Designing an antibody Fv against Cas2

The target, CRISPR-associated endoribonuclease Cas2 from Aquificota: MAMKNWVIVYDISDNKNRLKVARILKTAGFHIQRSTFYITDMGKNQVEKLVDRLRPYLNEKTDRFFVYPVEDMEVAEGYFIKPWDIFVI

The starting Fv: VH: EVQLVESGGGLVQPGGSLRLSCAASGFSIGDDEMHWVRQAPGKGLEWLGEIYADENYTDYADSVKGRFTISADTSKNTAYLQMNSLRAEDTAVYYCARLIILDFDESFGYWGQGTLVTVSS VL: DIQMTQSPSSLSASVGDRVTITCRASQDVYNVLAWYQQKPGKAPKLLIYSADTLQSGVPSRFSGSGSGTDFTLTISSLQPEDFATYYCQQDGSYPFTFGQGTKVEIK

Here is the predicted structure of the unmutated complex.
């Protein structure tokens, strides 16, 4: 199974559901921006299980949740307040 | 070694108040979901509520909403259950439990030993 | 609220018996179902999560199956240490709810 990197971007309106999704995603990757996670070195089958486990917390009428396979992520430009605890697992 | 230790149980009169503590060790409660579950004598288990300590978020079962308050002190690694307006039906063993994530699946993987609360005249 | 109904409420069995306990949810809980074992005076212990996945350290004689609304816990060959009360629990929807329990007693 080929390992890839992934970016997950979402917009979840329910506060409890958003907290739950973030808690689960923190076991899989890095919280790099608001509602954005970067996952390194994960196979497609594992990503599919992750998405299946998150599905109960997603409302198809109000929420957006997308998983993008990516190459190695680099920052071309950055303007940010240093995100405390980003890349801490 | 992960451990949860409840304390503060005892005998209290109806209408009274009691505060339970759940001292955690082996992990930081700020990084996890802490839950309270009770078991009336000879009965099953009832979920009462939860706290996401670092997010300052709580939620409660309808049976205790408005009477019970969950809080946490992350500097002491301890969660609390403040119980007010106690009734006889609140008599139970009270457990704290840690909701863990295993391969993206959630379960109560760790429980304290429980502390007995008896509400009686 | 999702009601969880276990069957039977109690059973008597001998060491070596195959024991089957069922749990029915009043609504679809997908596979978000756990099984717990509780011995007298002790806290519940997680046996199975996600309907069919054994927790670390749980003997392979325990197995779980099911999805949706109907779930089963099976003990393939009952051992003396397995006499306990077993609870199913859903956490796919708040409030989290437990079955009423199944007491497995020595015959």
């Amino acid at each position: 199974m080929a390992m890839k990197n992934w970016v997950i971007v979402y917009d979840i309106s329910d506060n409890k559901n958003r907290l739950k999704v973030a808690r689960i995603l923190k076991t899989a990757g890095f919280h790099i921006q608001r509602s954005t996670f970067y996952i390194t070195d994960m196979g497609k089958n594992q990503v599919e299980k992750l998405v299946d486990r998150l599905r109960p917390y997603l409302n198809e009428k109000t929420d957006r949740f997308f998983v993008y396979p990516v190459e190695d992520m680099e920052v071309a430009e950055g303007y940010f307040i240093k995100p405390w605890d980003i890349f801490v697992i | 070694e992960v451990q949860l230790v409840e304390s503060g149980g005892g005998l209290v009169q109806p209408g009274g108040s009691l505060r339970l503590s759940c001292a955690a060790s082996g992990f930081s409660i700020g990084d996890d979901e802490m839950h309270w579950v009770r078991q009336a004598p000879g009965k099953g288990l009832e979920w009462l509520g939860e706290i996401y300590a670092d997010e300052n978020y709580t939620d409660y079962a309808d049976s205790v909403k408005g009477r019970f308050t969950i809080s946490a002190d992350t500097s002491k690694n301890t969660a609390y259950l403040q119980m007010n307006s106690l009734r006889a039906e609140d008599t139970a063993v009270y457990y704290c439990a840690r909701l863990i994530i295993l391969d993206f699946d959630e379960s109560f993987g760790y429980w304290g030993q429980g502390t007995l609360v008896t509400v009686s005249s | 609220d999702i009601q969880m109904t276990q069957s039977p409420s109690s059973l008597s069995a001998s060491v070596g018996d195959r024991v089957t306990i069922t749990c029915r949810a009043s609504q679809d809980v997908y596979n978000v179902l756990a099984w717990y074992q509780q011995k007298p005076g002790k806290a519940p212990k997680l046996l199975i999560y996600s309907a069919d996945t054994l927790q670390s350290g749980v003997p392979s004689r325990f197995s779980g199956s099911g999805s949706g609304t109907d779930f089963t816990l099976t003990i393939s060959s009952l051992q003396p240490e397995d006499f306990a009360t077993y609870y199913c629990q859903q956490d796919g929807s708040y409030p989290f709810t437990f079955g009423q329990g199944t007491k497995v007693e020595i015959k």

The site is mostly helical and strongly basic. One stretch presents Lys16, Lys20 and Arg23, another Lys49 and Arg53, with nonpolar residues such as Leu19, Ile24, Ala28 and Leu50 among them. Binder residues are marked VH or VL, and unmarked residues belong to Cas2. Numbering runs sequentially along each chain, without an antibody scheme.

Every structure and binding outcome here is computed rather than measured. Each variant is built on and compared with the best design so far, the parent.

1. This variant changes VH tyrosine 52 to methionine and VH isoleucine 101 to leucine. The tyrosine rests on Leu19 and Arg23 and hydrogen-bonds to Lys20; the isoleucine lies against Arg23, Ile24 and Thr27. The thing to know about this pair is that it greatly weakens the predicted interaction. No reliable pose emerges, and neither substitution can be blamed individually.

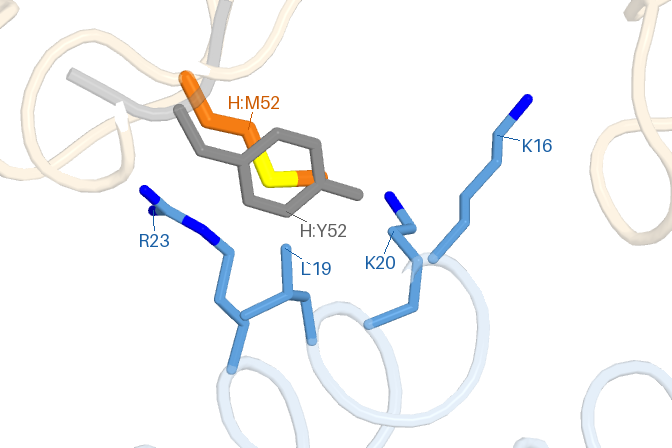
VH tyrosine 52 (old side chain, gray) to methionine (new, orange), with Cas2 Lys16, Leu19, Lys20 and Arg23 in blue. Each close-up shows one of several predicted models, with close polar atoms joined by dashes; some don't hold up in repeat predictions, and the text doesn't count them.

2. In CDR-H3, VH phenylalanine 104 goes to alanine, VH aspartate 105 to tyrosine and VH glutamate 106 to aspartate. The ring sits among Ile24, Ala28, Gln46, Lys49, Leu50 and Arg53. The original aspartate pairs with Arg53, and the glutamate engages Lys20 and Cas2 Tyr57. Predicted engagement falls far below the parent's. Without a dependable pose, I can only suspect that losing the ring and disturbing its acidic neighbours removes too much support.

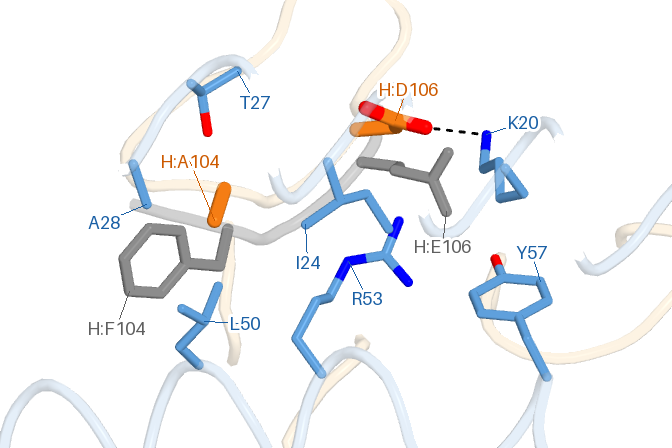
VH phenylalanine 104 to alanine and VH glutamate 106 to aspartate, with Lys20, Ile24, Leu50 and Arg53.

3. VL phenylalanine 96, which grazes Lys20 from CDR-L3, goes to alanine. This has a neutral influence on predicted binding, and the parent stays. The alanine makes no lasting contact. Lys20 trades its hydrogen bond with VL Tyr94 for a salt bridge with VH Glu50, perhaps an even exchange.

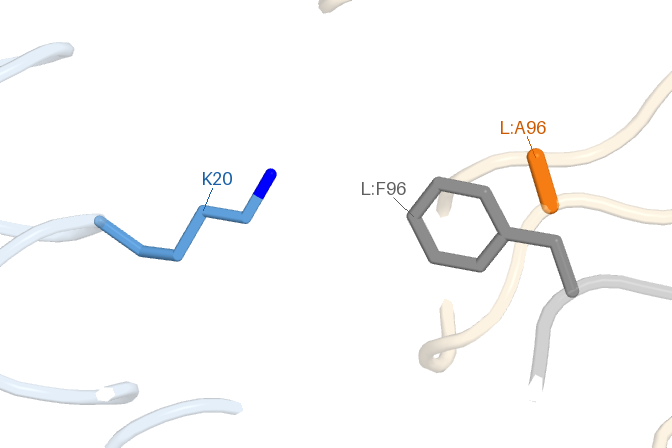
VL phenylalanine 96 to alanine, with Lys20.

4. VH glycine 30, without a stable contact in CDR-H1, goes to leucine, and VH aspartate 105, paired with Arg53, to serine. Together they leave the modelled interaction about the same and are not kept. The leucine brushes Arg23, and the serine hydrogen-bonds to Arg53. VH Asp54 gains a salt bridge to Arg23 while VH Glu50 loses its bridge to Lys16, so gains and losses may cancel.

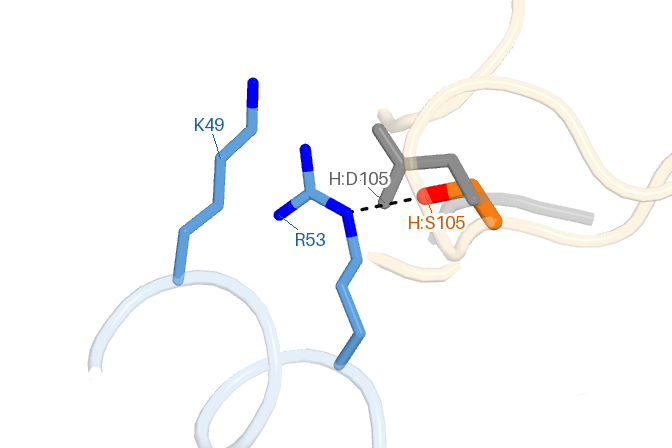
VH aspartate 105 to serine, with Lys49 and Arg53.

5. VH aspartate 32 goes to tyrosine, VH aspartate 105 to histidine and VL tyrosine 94 to asparagine. The aspartates respectively skim Arg23 and pair with Arg53, while VL Tyr94 lies against Lys16 and Lys20, hydrogen-bonding to the latter. Computed engagement is sharply reduced. The complex is too uncertain to read, though disturbing both basic patches at once is a plausible cause.

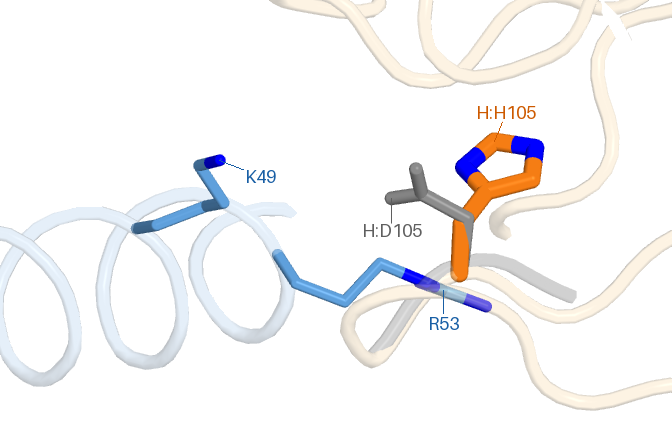
VH aspartate 105 to histidine, with Lys49 and Arg53.

6. VH tyrosine 52 to methionine now comes alone, replacing the CDR-H2 ring that meets Leu19, Lys20 and Arg23. The substitution favors predicted binding, and this variant becomes the parent. Methionine gives up the hydrogen bond but nestles against the same residues, so a flexible nonpolar chain may fit their aliphatic portions better. That implicates VH Leu101, alone or in combination, in variant 1.

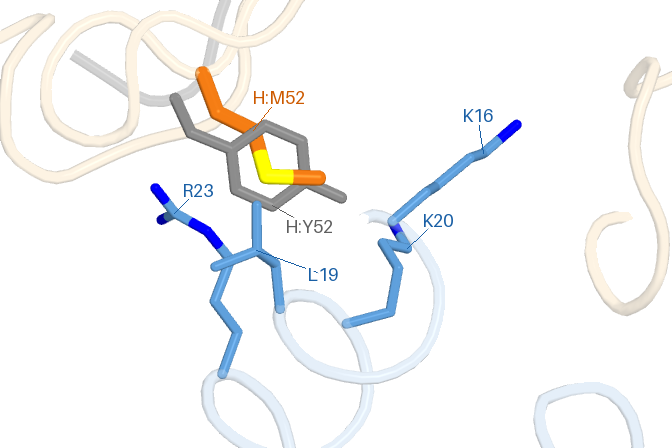
VH tyrosine 52 to methionine, with Lys16, Leu19, Lys20 and Arg23.

7. VH isoleucine 101 goes to leucine, VH aspartate 103 to glutamine and VL valine 32 to leucine. The isoleucine touches Arg23, Ile24 and Thr27, the aspartate bonds to Gln46 and Lys49, and the valine leans on Arg53. This set greatly weakens the predicted interaction and yields no trustworthy pose. Sharing VH Leu101 with variant 1 suggests that isoleucine's shape matters, although that substitution is not isolated.

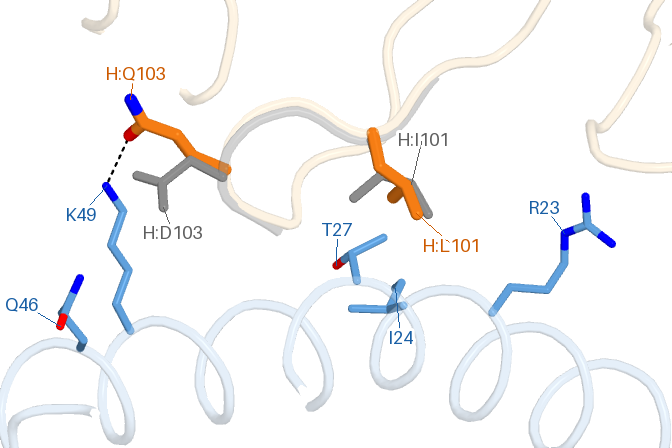
VH isoleucine 101 to leucine and VH aspartate 103 to glutamine, with Arg23, Ile24, Thr27, Gln46 and Lys49.

8. VH isoleucine 101 goes to proline and VH aspartate 105 to tyrosine, altering the contacts with Arg23, Ile24 and Thr27 and the bridge to Arg53. Modelled engagement is much poorer than the parent's, with no convincing placement. Proline may distort CDR-H3 here, but the tyrosine, also present in variant 2, could equally be responsible.

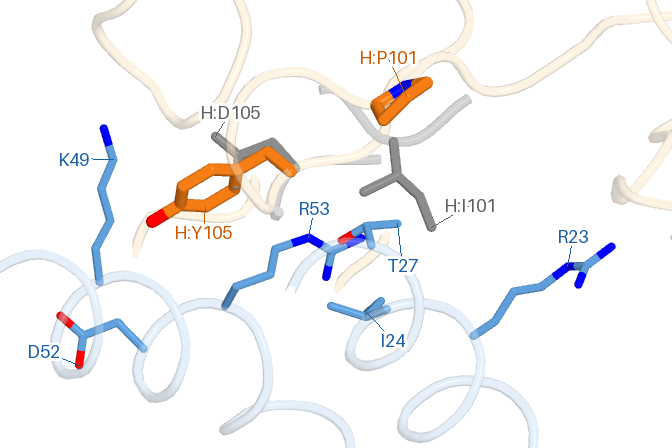
VH isoleucine 101 to proline and VH aspartate 105 to tyrosine, with Arg23, Ile24, Thr27 and Arg53.

9. VH glutamate 106 goes to proline and VL valine 32, in CDR-L1, to phenylalanine. The glutamate pairs with Lys20, touches Ile24 and hydrogen-bonds to Cas2 Tyr57; the valine meets Arg53. The pair favors binding in the prediction and is carried forward. Proline sits against Ile24 and Arg53, phenylalanine spans Arg53 and Pro56, and VH Glu50 picks up Lys20. Added packing with a replacement salt bridge may explain the gain, though the substitutions' shares are unknown.

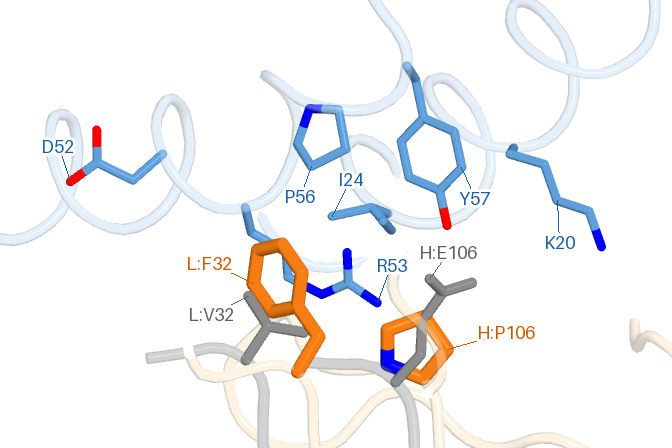
VH glutamate 106 to proline and VL valine 32 to phenylalanine, with Lys20, Ile24, Arg53 and Pro56.

10. VH phenylalanine 104, surrounded by Ile24, Ala28, Lys49, Leu50 and Arg53, goes to tyrosine. The thing to know about the added hydroxyl is that it weakens the predicted interaction. The contacts are unchanged and offer no explanation; perhaps a polar group is costly in this largely nonpolar recess.

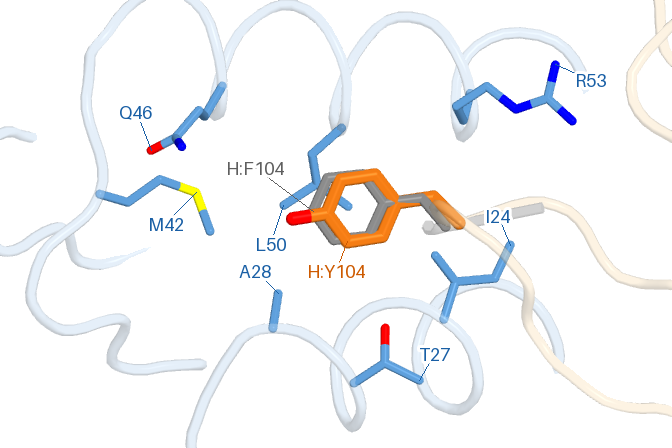
VH phenylalanine 104 to tyrosine, with Ile24, Ala28, Met42, Leu50 and Arg53.

11. VH aspartate 59, now only just reaching Lys16 from CDR-H2, goes to asparagine. Computed engagement is reduced relative to the parent. The asparagine is equally marginal, but Lys20 loses its bridge to VH Glu50 and its packing with VH Glu33 and VH Met52. Negative charge probably helps near these lysines even without close contact.

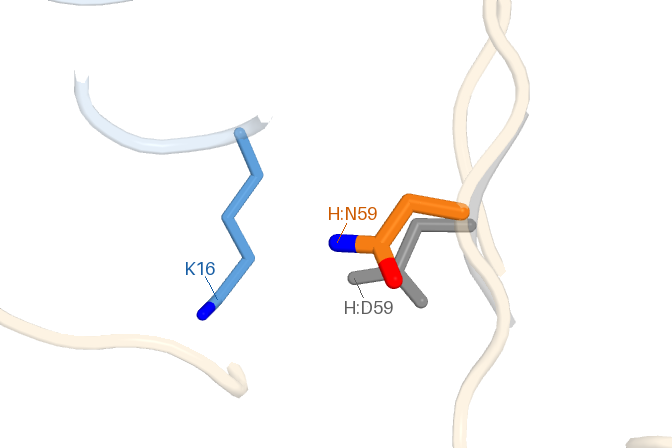
VH aspartate 59 to asparagine, with Lys16.

12. VH tyrosine 57 goes to phenylalanine, VH aspartate 103 to asparagine and VH aspartate 105 to glutamine. The tyrosine covers Lys16 and Leu19, and the aspartates pair with Lys49 and Arg53 respectively. The influence on predicted binding is neutral, so the parent stands. Phenylalanine preserves the packing, while the amides merely graze Gln46 and Arg53. The lost salt bridges seem dispensable, unless the ring change offsets them.

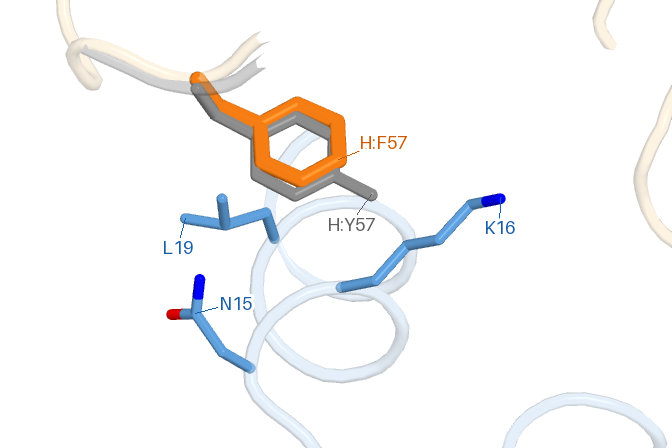
VH tyrosine 57 to phenylalanine, with Asn15, Lys16 and Leu19.

13. VH aspartate 103, the partner of Lys49, goes to glutamate. This leaves the modelled interaction essentially as it was and is not adopted. The salt bridge persists, presumably because the flexible lysine accommodates a longer acid.

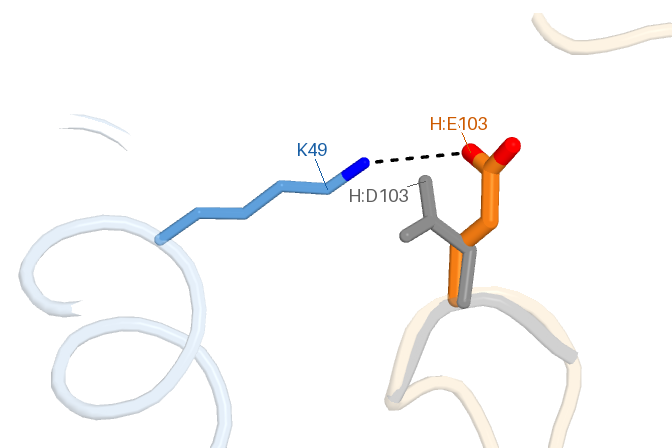
VH aspartate 103 to glutamate, with Lys49.

14. VH glutamate 33, which lies against Lys20 and forms a salt bridge with it from CDR-H1, goes to arginine. Predicted engagement drops steeply, leaving no credible pose. The likely reason is that a bulkier, positive side chain now faces a positive surface.

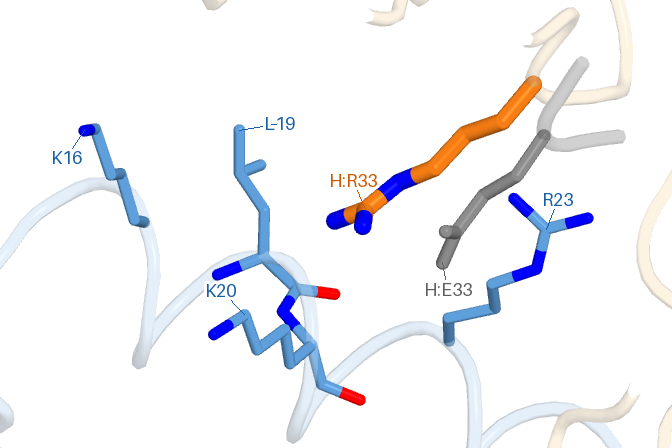
VH glutamate 33 to arginine, with Lys16, Leu19, Lys20 and Arg23.

15. VH tyrosine 57 goes to phenylalanine, VL asparagine 31 to lysine and VL tyrosine 94 to glutamate. The VH tyrosine covers Lys16 and Leu19, the asparagine has no persistent contact, and the VL tyrosine meets Lys16 and hydrogen-bonds to Lys20. The combination favors predicted binding and is kept. VL Glu94 forms salt bridges with Lys16 and Lys20, VH Phe57 retains the ring's contacts, and VL Lys31 finds no steady partner. Charge pairing by the glutamate is my likeliest explanation, though no variant isolates it.

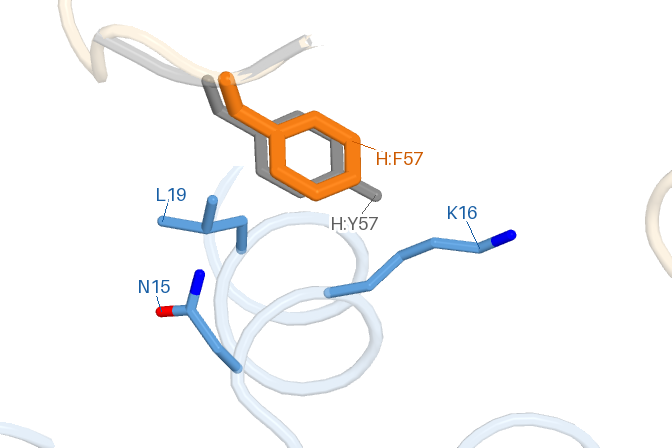
VH tyrosine 57 to phenylalanine, with Asn15, Lys16 and Leu19.

Variant 15 is the best overall and is predicted to bind far better than the start, with a confidently modelled interface. It carries VH Met52, VH Phe57, VH Pro106, VL Lys31, VL Phe32 and VL Glu94.

Its sequence: VH: EVQLVESGGGLVQPGGSLRLSCAASGFSIGDDEMHWVRQAPGKGLEWLGEIMADENFTDYADSVKGRFTISADTSKNTAYLQMNSLRAEDTAVYYCARLIILDFDPSFGYWGQGTLVTVSS VL: DIQMTQSPSSLSASVGDRVTITCRASQDVYKFLAWYQQKPGKAPKLLIYSADTLQSGVPSRFSGSGSGTDFTLTISSLQPEDFATYYCQQDGSEPFTFGQGTKVEIK

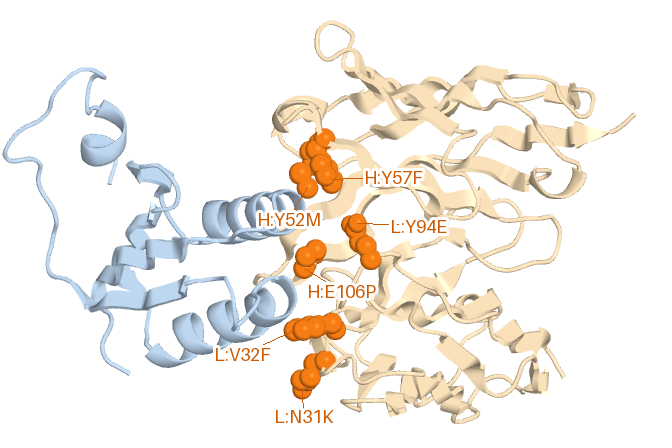
The final complex, with Cas2 pale blue, the Fv pale orange and side chains that differ from the start as orange spheres.

The predictions favor acids around Lys16 and Lys20, at VH 33, 50 and 59 and VL 94, with the most direct evidence at VH 33 and 59. They also favor fitted nonpolar packing: methionine at VH 52 and an aromatic ring at VH 57 over Leu19, phenylalanine at VH 104 against Ala28 and Leu50, and VH Pro106 together with VL Phe32 around Arg53. The acids at VH 103 and 105 appear more negotiable.

The models argue against reversing the charge at VH 33, neutralizing VH 59 or adding a hydroxyl at VH 104. Replacing VH Ile101 or placing a ring at VH 105 also looks risky, though that evidence comes only from combined substitutions.